# Shaping a nanobody against FlhE

The target is FlhE, a flagellar protein from Pseudomonadaceae; the sequence used may be just one domain of it. Its binding site combines a stretch near the amino terminus with neighboring strands and loops. The binder is a 119-residue nanobody with three variable loops, CDR1 to CDR3. All structures and binding effects here are computed, and none is measured.

Target sequence: MPGRERASVPLQPPDLARERRLAEVRWRFSLAPSAQVRAWLCHPQRCIELPHNWGRSDALTGLDAGQPLWFRFRLAPRAEPQPVGAIELIVEYR

Starting nanobody: QVQLVESGGGLVQAGGSLRLSCAASGSISGDYFMGWYRQAPGKQRELVAAISSDGIAVYADSVKGRFTISRDNAKNTVYLQMNSLKPGDTAVYYCNLFIERDFRPKQYWGQGTQVTVSS

Numbering runs sequentially along each chain rather than following an antibody scheme. At the outset, the binder's Phe33 rests on the target's Ser8 and Val9, while its framework meets target residues Pro10, Gln12 and Pro14. CDR3 covers a patch around the target's Trp40, Trp70 and Arg72. Each variant is built from the current lead, initially this starting design, and compared with it. Substitutions are always in the binder.

## The aromatic contacts of CDR1 and CDR3

Is the variant with Asp54 to Tyr, Phe98 to Trp and Pro105 to Thr a stronger binder than the current lead? No, it is predicted to be weaker. In CDR2, Tyr54 newly reaches the target's Arg6 and the backbone of Ala7. In CDR3, Trp98 keeps phenylalanine's partners, Pro10 and Trp70, but Thr105 loses the target's Pro44, and the binder's Glu100 stops packing against Arg72. These losses may outweigh the gain.

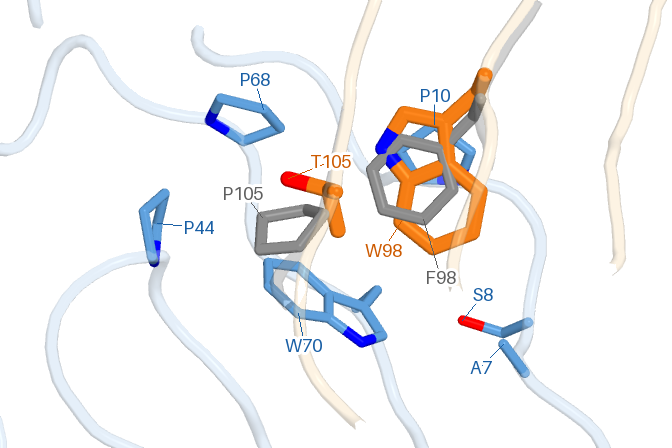
Phe98 to Trp and Pro105 to Thr near Pro10, Pro44 and Trp70, with old side chains gray, new ones orange and target residues blue. Only one of the repeated predictions is pictured each time, with dashes for its possible hydrogen bonds; some don't hold up in repeat predictions, and the text doesn't count them.

Are Asp31 to Phe, Phe33 to Asp and Ala50 to Ser expected to enhance or reduce affinity? They are expected to reduce it sharply, and no reliable binding mode emerges. Asp31 only grazes the target's Arg6 and Ala50 has no steady partner, so the likeliest cause is replacing the ring on Ser8 and Val9 with a charge.

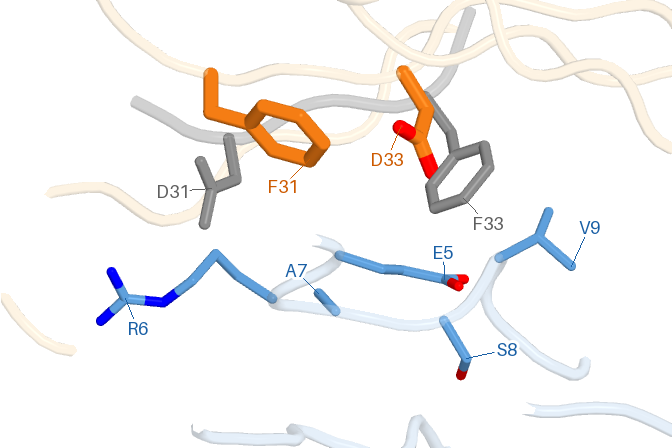
Phe33 to Asp and Asp31 to Phe, overlaid on the earlier pose beside target residues Glu5 to Val9.

How do Phe33 to Ser, Asp54 to Met and Phe103 to Trp look for binding? Very poor: predicted binding collapses, with no dependable complex. Serine may be too small to cover Val9, while tryptophan may overfill the place Phe103 occupies among the target's Trp40, Cys42, Cys47 and Arg72.

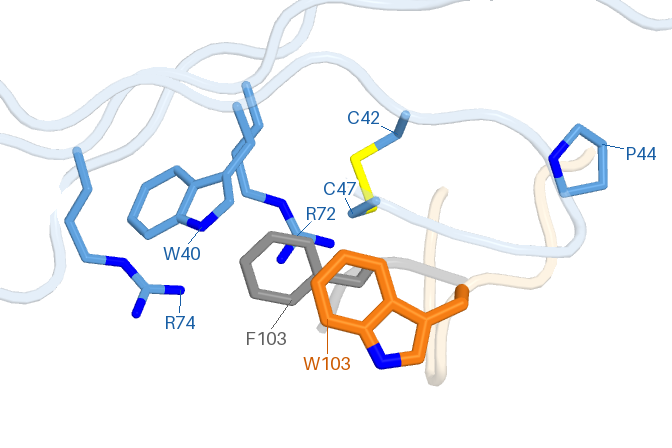
Phe103 to Trp near the target's Trp40, Cys42, Cys47 and Arg72.

Do Asp54 to Val, Phe98 to Tyr and Gln107 to Asp make a stronger binder? No, the prediction is far weaker, and the placement is uncertain. Tyrosine brings a hydroxyl to a largely nonpolar contact with the target's Pro10 and Trp70. The shorter aspartate may miss the hydrogen bond that Gln107 makes with the target's Gln12.

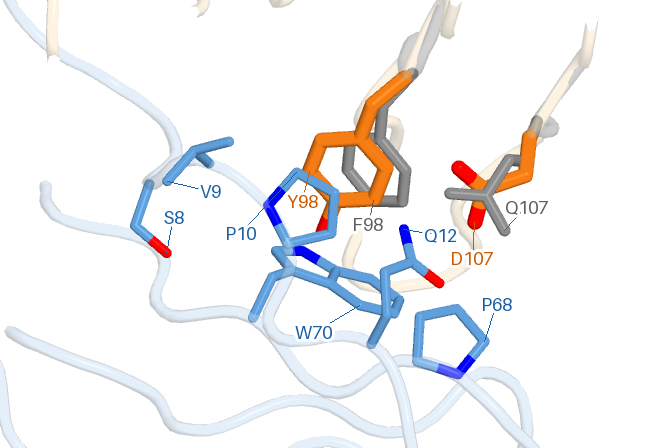
Phe98 to Tyr and Gln107 to Asp, overlaid on the earlier pose near Pro10, Gln12 and Trp70.

## Around the target's Trp70 and Arg72

Should Asp31 to Leu, Glu100 to Asp and Pro105 to Leu enhance or reduce affinity? They are expected to enhance it, and this variant becomes the current lead. Leu31 lies along the target's Glu5, Arg6 and Ala7, where aspartate hardly reaches. Asp100 keeps the salt bridge to Arg72 and adds a hydrogen bond to Trp70. Leu105 extends proline's contacts to Pro68, and the binder's Phe33 gains Ala7. Any of these could contribute.

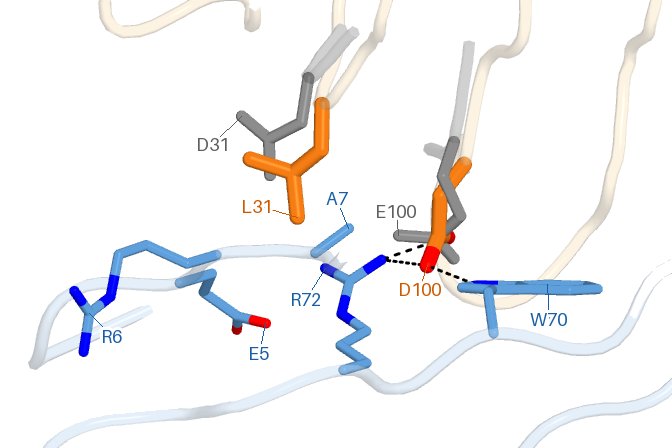
Glu100 to Asp and Asp31 to Leu with the target's Glu5, Arg6, Ala7, Trp70 and Arg72.

What is the binding outlook for Val58 to Met, Phe103 to Met and Leu105 to Phe? Poor; predicted binding deteriorates. Met58 still touches the target's Val9, and Phe105 keeps Pro44, Pro68 and Trp70. Met103 loses Cys42, and a flexible chain may fit against Trp40 and Arg72 less well than a flat ring.

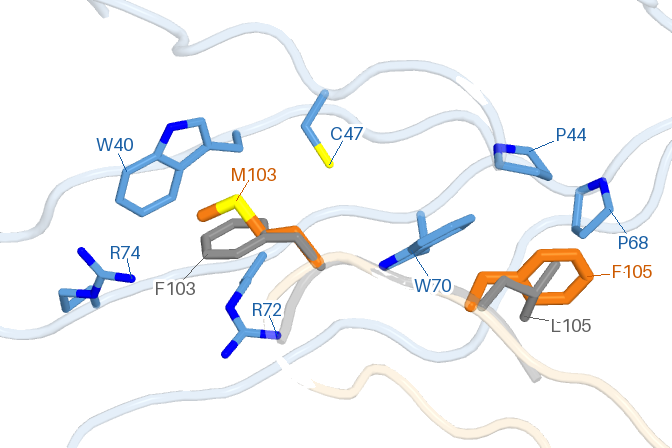
Phe103 to Met and Leu105 to Phe near the target's Trp40, Cys47, Pro68 and Trp70.

Does the variant with Phe33 to Tyr, Asp100 to His and Gln107 to Glu bind more strongly than the current lead? No, it is modelled as much weaker. Tyr33 gains a hydrogen bond to the backbone of the target's Ala7, but His100 gives up both the Arg72 salt bridge and the Trp70 hydrogen bond. The target's Gln12 also loses its hydrogen bonds to binder positions 107 and 37. The lost polar pairings probably dominate.

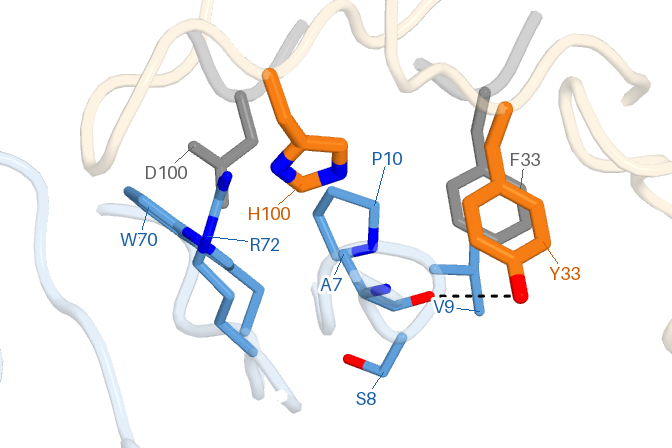
Asp100 to His and Phe33 to Tyr near the target's Ala7, Val9, Trp70 and Arg72.

Is affinity expected to rise or fall with Phe33 to Tyr, Phe98 to Trp and Asp100 to Glu? It is expected to fall. Glu100 preserves the salt bridge but not the hydrogen bond to the target's Trp70. Tyr33 loses Ala7, Trp98 moves from Trp70 toward Gln12 and Pro68, and the framework's hold on Gln12 loosens. The larger side chains seem to disturb a close fit.

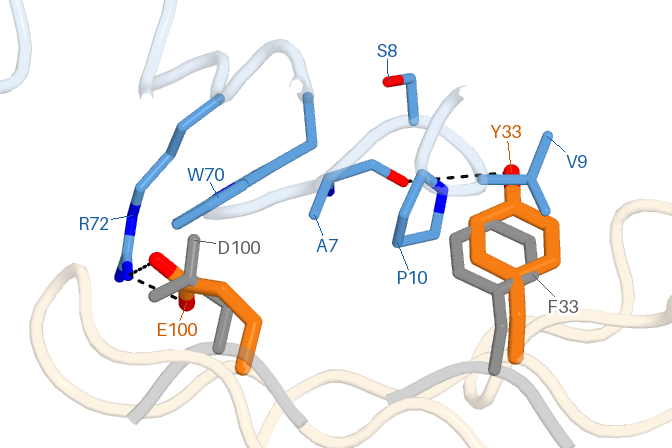
Asp100 to Glu and Phe33 to Tyr near the target's Ser8, Val9, Trp70 and Arg72.

## Along the target's amino-terminal stretch

How does binding look with Phe33 to Gln, Phe98 to Thr and Asp102 to Tyr? Very poor in the prediction, which finds no convincing arrangement. Asp102 only brushes the target's Arg72, so the more plausible cause is losing the rings that cover Ala7 through Pro10 and Trp70.

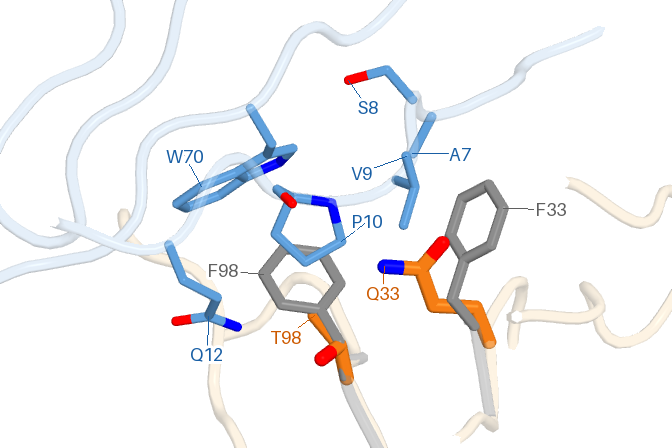
Phe33 to Gln and Phe98 to Thr, overlaid on the earlier pose near Val9, Pro10 and Trp70.

Do Phe33 to Arg and Gln107 to Asp give a stronger binder? No, a far weaker one is predicted, in a different pose. Arg33 leaves the target's Ala7 to Val9 for Pro51, and Asp107 bonds to Gln36 instead of Gln12. The original site apparently accommodates this charged pair badly.

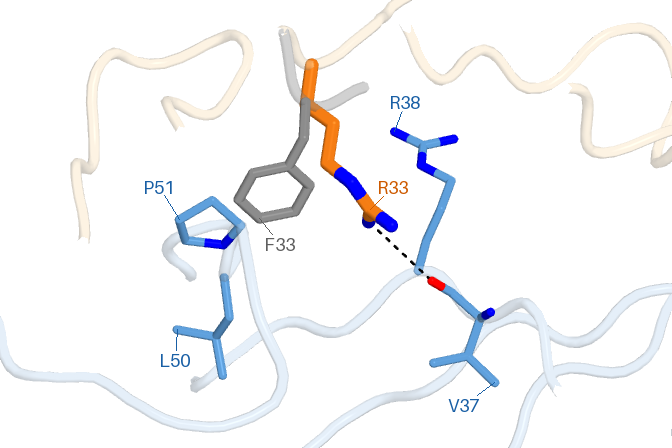
Phe33 to Arg near the target's Val37, Arg38, Leu50 and Pro51, with the earlier binder overlaid on the variant's pose.

Are Phe33 to His and Ser53 to Asp expected to be affinity-enhancing or affinity-reducing? They are expected to be enhancing, and both pass into the current lead. His33 still lies on the target's Ser8 and Val9, and now hydrogen-bonds to the backbone of Ala7 and Val9. A compact ring with polar nitrogens suits exposed backbone. Position 53 has no steady contact before or after, so histidine is the likelier contributor, though it is not tested alone.

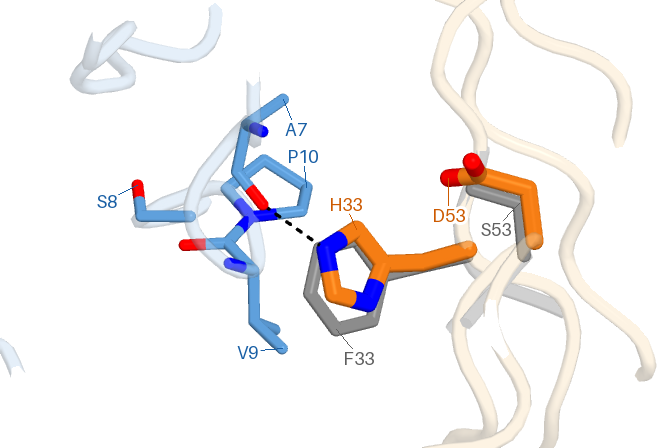
Phe33 to His and Ser53 to Asp, with the target's Ala7, Ser8, Val9 and Pro10.

How do Leu31 to Tyr, Phe98 to Val and Asp100 to Leu look? Very poor; computed binding drops steeply and no trustworthy pose remains. Leucine at 100 cannot make aspartate's polar bonds to the target's Arg72 and Trp70. Valine offers Pro10 less surface, and tyrosine may crowd the space beside Glu5 to Ala7.

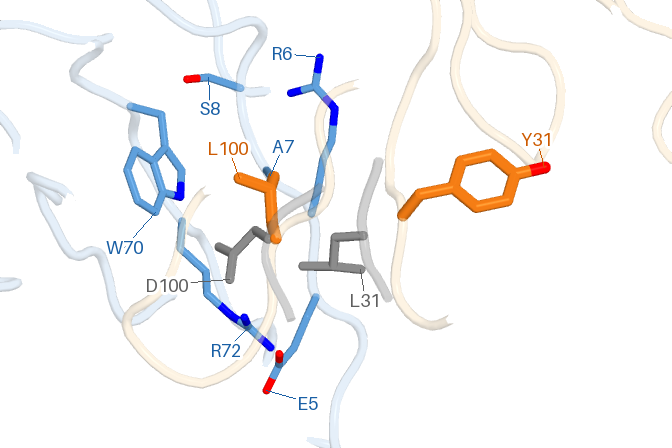
Leu31 to Tyr and Asp100 to Leu, overlaid on the earlier pose near Arg6, Trp70 and Arg72.

Is the variant with His33 to Arg and Leu105 to Ile stronger than the current lead? No, it is predicted to be far weaker, without a settled binding mode. Long, charged arginine probably cannot reproduce histidine's close fit to the target's backbone. Isoleucine's different branching may also matter against Pro44, Pro68 and Trp70.

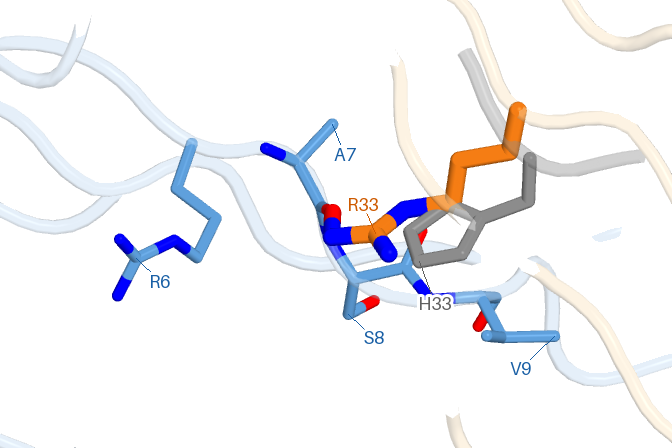
His33 to Arg beside the target's Arg6, Ala7, Ser8 and Val9.

## CDR2 and the neighboring loops

Should Ile56 to Arg, Val58 to Thr and Arg101 to Asp raise or lower affinity? They are expected to raise it, and the current lead takes on all three. Arg56 packs against the target's Arg6, where isoleucine has no steady contact, although this brings like charges together. Thr58 keeps Val9. Asp101 has no steady partner, but removing a positive charge near the target's Arg72 may help. The contacts do not fully explain the gain.

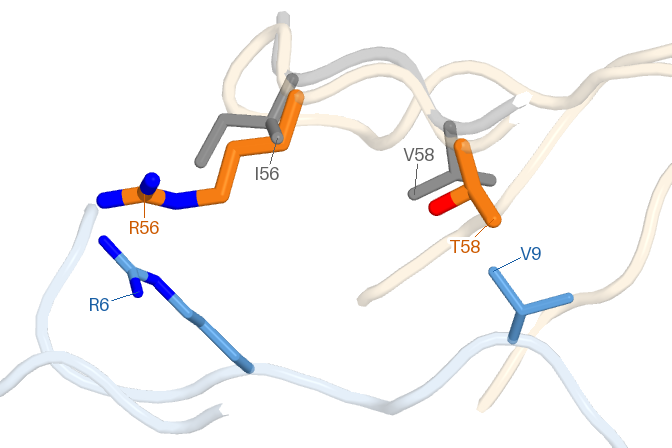
Ile56 to Arg and Val58 to Thr beside the target's Arg6 and Val9.

What do Phe98 to Trp, Asp100 to His and Phe103 to Leu mean for binding? A severe predicted decline, with no reliable complex. Together they alter much of the surface facing the target's Trp40, Trp70 and Arg72, removing an acid and a ring while enlarging another ring. Their separate effects are unknown.

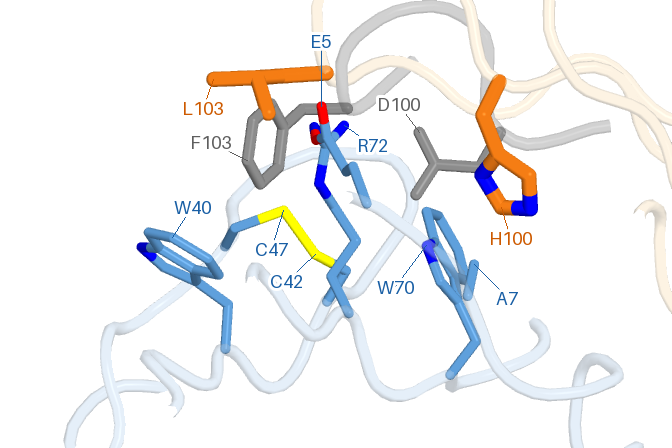
Phe103 to Leu and Asp100 to His near the target's Trp40, Cys47, Trp70 and Arg72.

Do Ala57 to Ile, Asp101 to Arg and Leu105 to Gly make a stronger binder? No, predicted binding is about equivalent, and the current lead stands. Positions 57 and 101 make no steady contact either way. Gly105 gives up most of leucine's contact with the target's Pro44, Pro68 and Trp70, while the binder's His33 gains Pro10 and Thr58 loses Val9. Unless these changes cancel, neither bulk at 105 nor the charge at 101 seems essential.

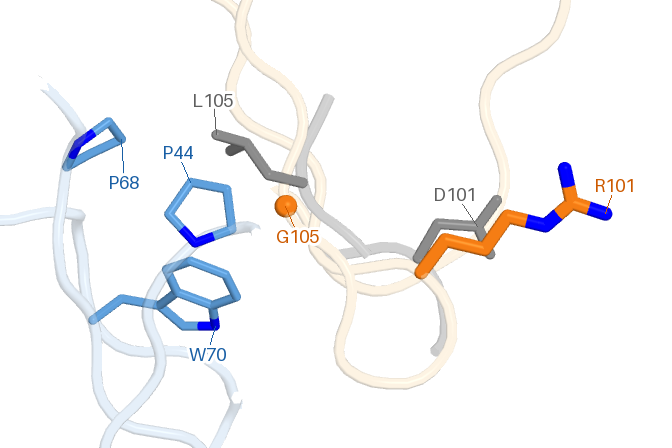
Leu105 to Gly and Asp101 to Arg, with the target's Pro44, Pro68 and Trp70.

## The CDR1 and CDR3 sides of the site

Are His33 to Met, Arg56 to Gln and Phe103 to Ile expected to enhance or reduce affinity? They are expected to reduce it greatly, leaving the pose unresolved. Methionine cannot replace histidine's hydrogen bonds to the target's backbone, and isoleucine offers Trp40 and Arg72 no flat face. Glutamine's effect beside Arg6 cannot be separated out.

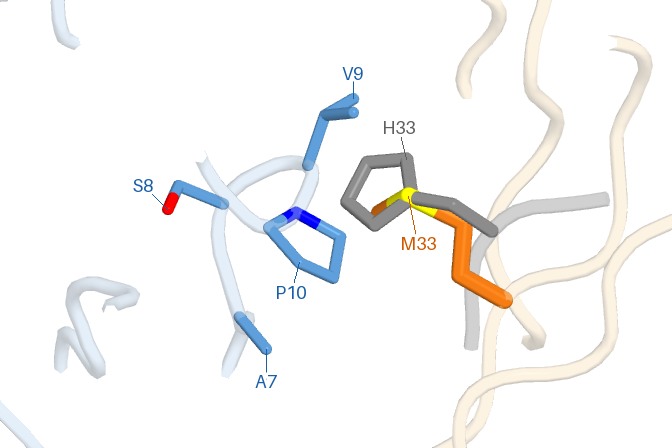
His33 to Met beside the target's Ala7, Ser8, Val9 and Pro10.

How do Leu31 to Arg and Phe103 to Asp look for binding? Very poor; the modelled interaction is much worse and has no clear geometry. Arginine puts a positive charge where leucine touches the target's Arg6 and Arg72. Aspartate could in principle pair with Arg72, but probably suits Trp40 and Cys47 badly.

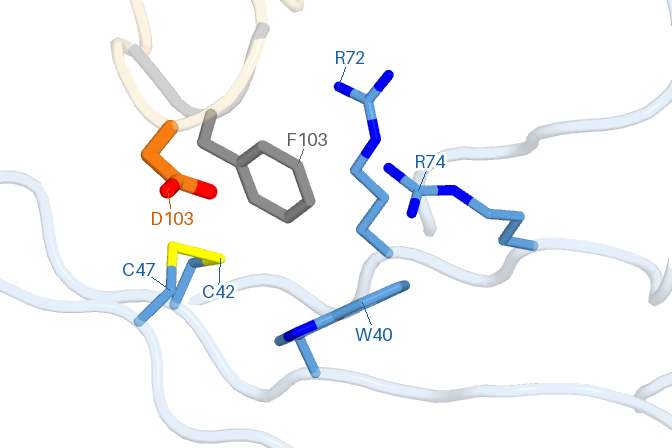
Phe103 to Asp, overlaid on the earlier pose near Trp40, Cys47 and Arg72.

Is the variant with Leu31 to Pro and Asn96 to Gly stronger than the current lead? No, it is predicted to be far weaker, and the pose shifts. Pro31 loses all of leucine's contacts, and Gly96 loses a faint one with the target's Gln12. The binder's His33 no longer bonds to Ser8 and Val9, nor Tyr37 to Gln12. Proline may distort CDR1, though glycine could also unsettle the base of CDR3.

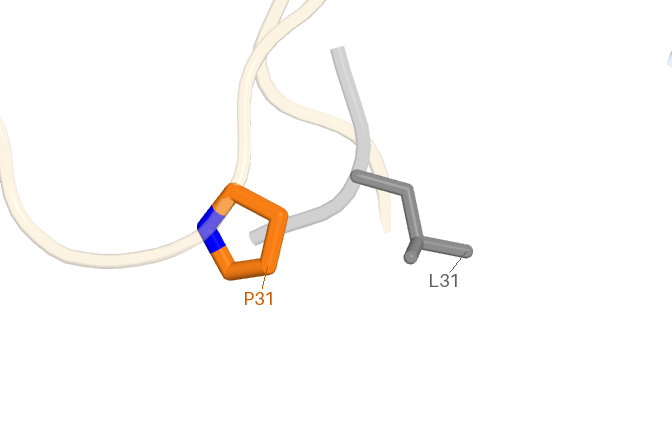
Leu31 to Pro, with the earlier binder overlaid on the variant's pose.

## What FlhE asks of a binder

The best design carries Leu31, His33, Asp53, Arg56, Thr58, Asp100, Asp101 and Leu105. It is predicted to bind far better than the starting nanobody, with a confidently modelled interface.

Final nanobody: QVQLVESGGGLVQAGGSLRLSCAASGSISGLYHMGWYRQAPGKQRELVAAISDDGRATYADSVKGRFTISRDNAKNTVYLQMNSLKPGDTAVYYCNLFIDDDFRLKQYWGQGTQVTVSS

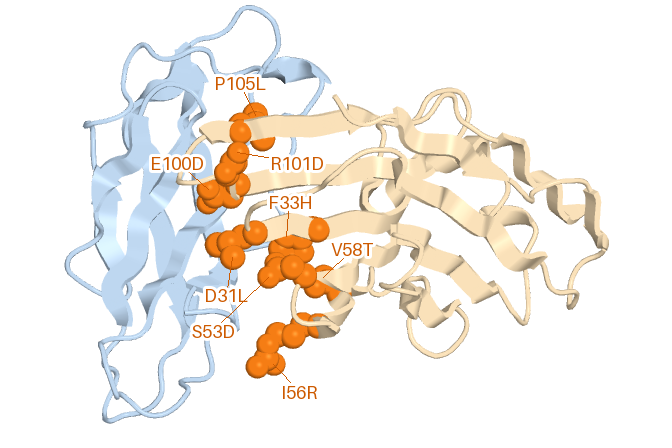
The final complex, with the target pale blue, the binder pale orange and side chains that differ from the start as orange spheres.

Because the substitutions come in groups, lessons about single positions are inferences. Along the target's Glu5 to Val9, the predictions favor leucine at binder position 31 and a compact ring at 33, preferably histidine, which can bond to the backbone. In CDR2, Asp54 forms a salt bridge with the target's Arg6, Arg56 packs against it, and Thr58 touches Val9.

In CDR3, they favor phenylalanine at 98 against the target's Pro10 and Trp70, and at 103 against Trp40, Cys47 and Arg72. Position 100 is best served by a short acid that engages both Trp70 and Arg72. The binder's Gln107, Tyr37 and Trp109 hold the target's Gln12, while positions 101 and 105 appear more forgiving.

The predictions argue against non-aromatic residues at 33, larger or smaller replacements for Phe98 and Phe103, loss of the acid at 100, an acid at 107, and aromatic, positive or proline residues at 31.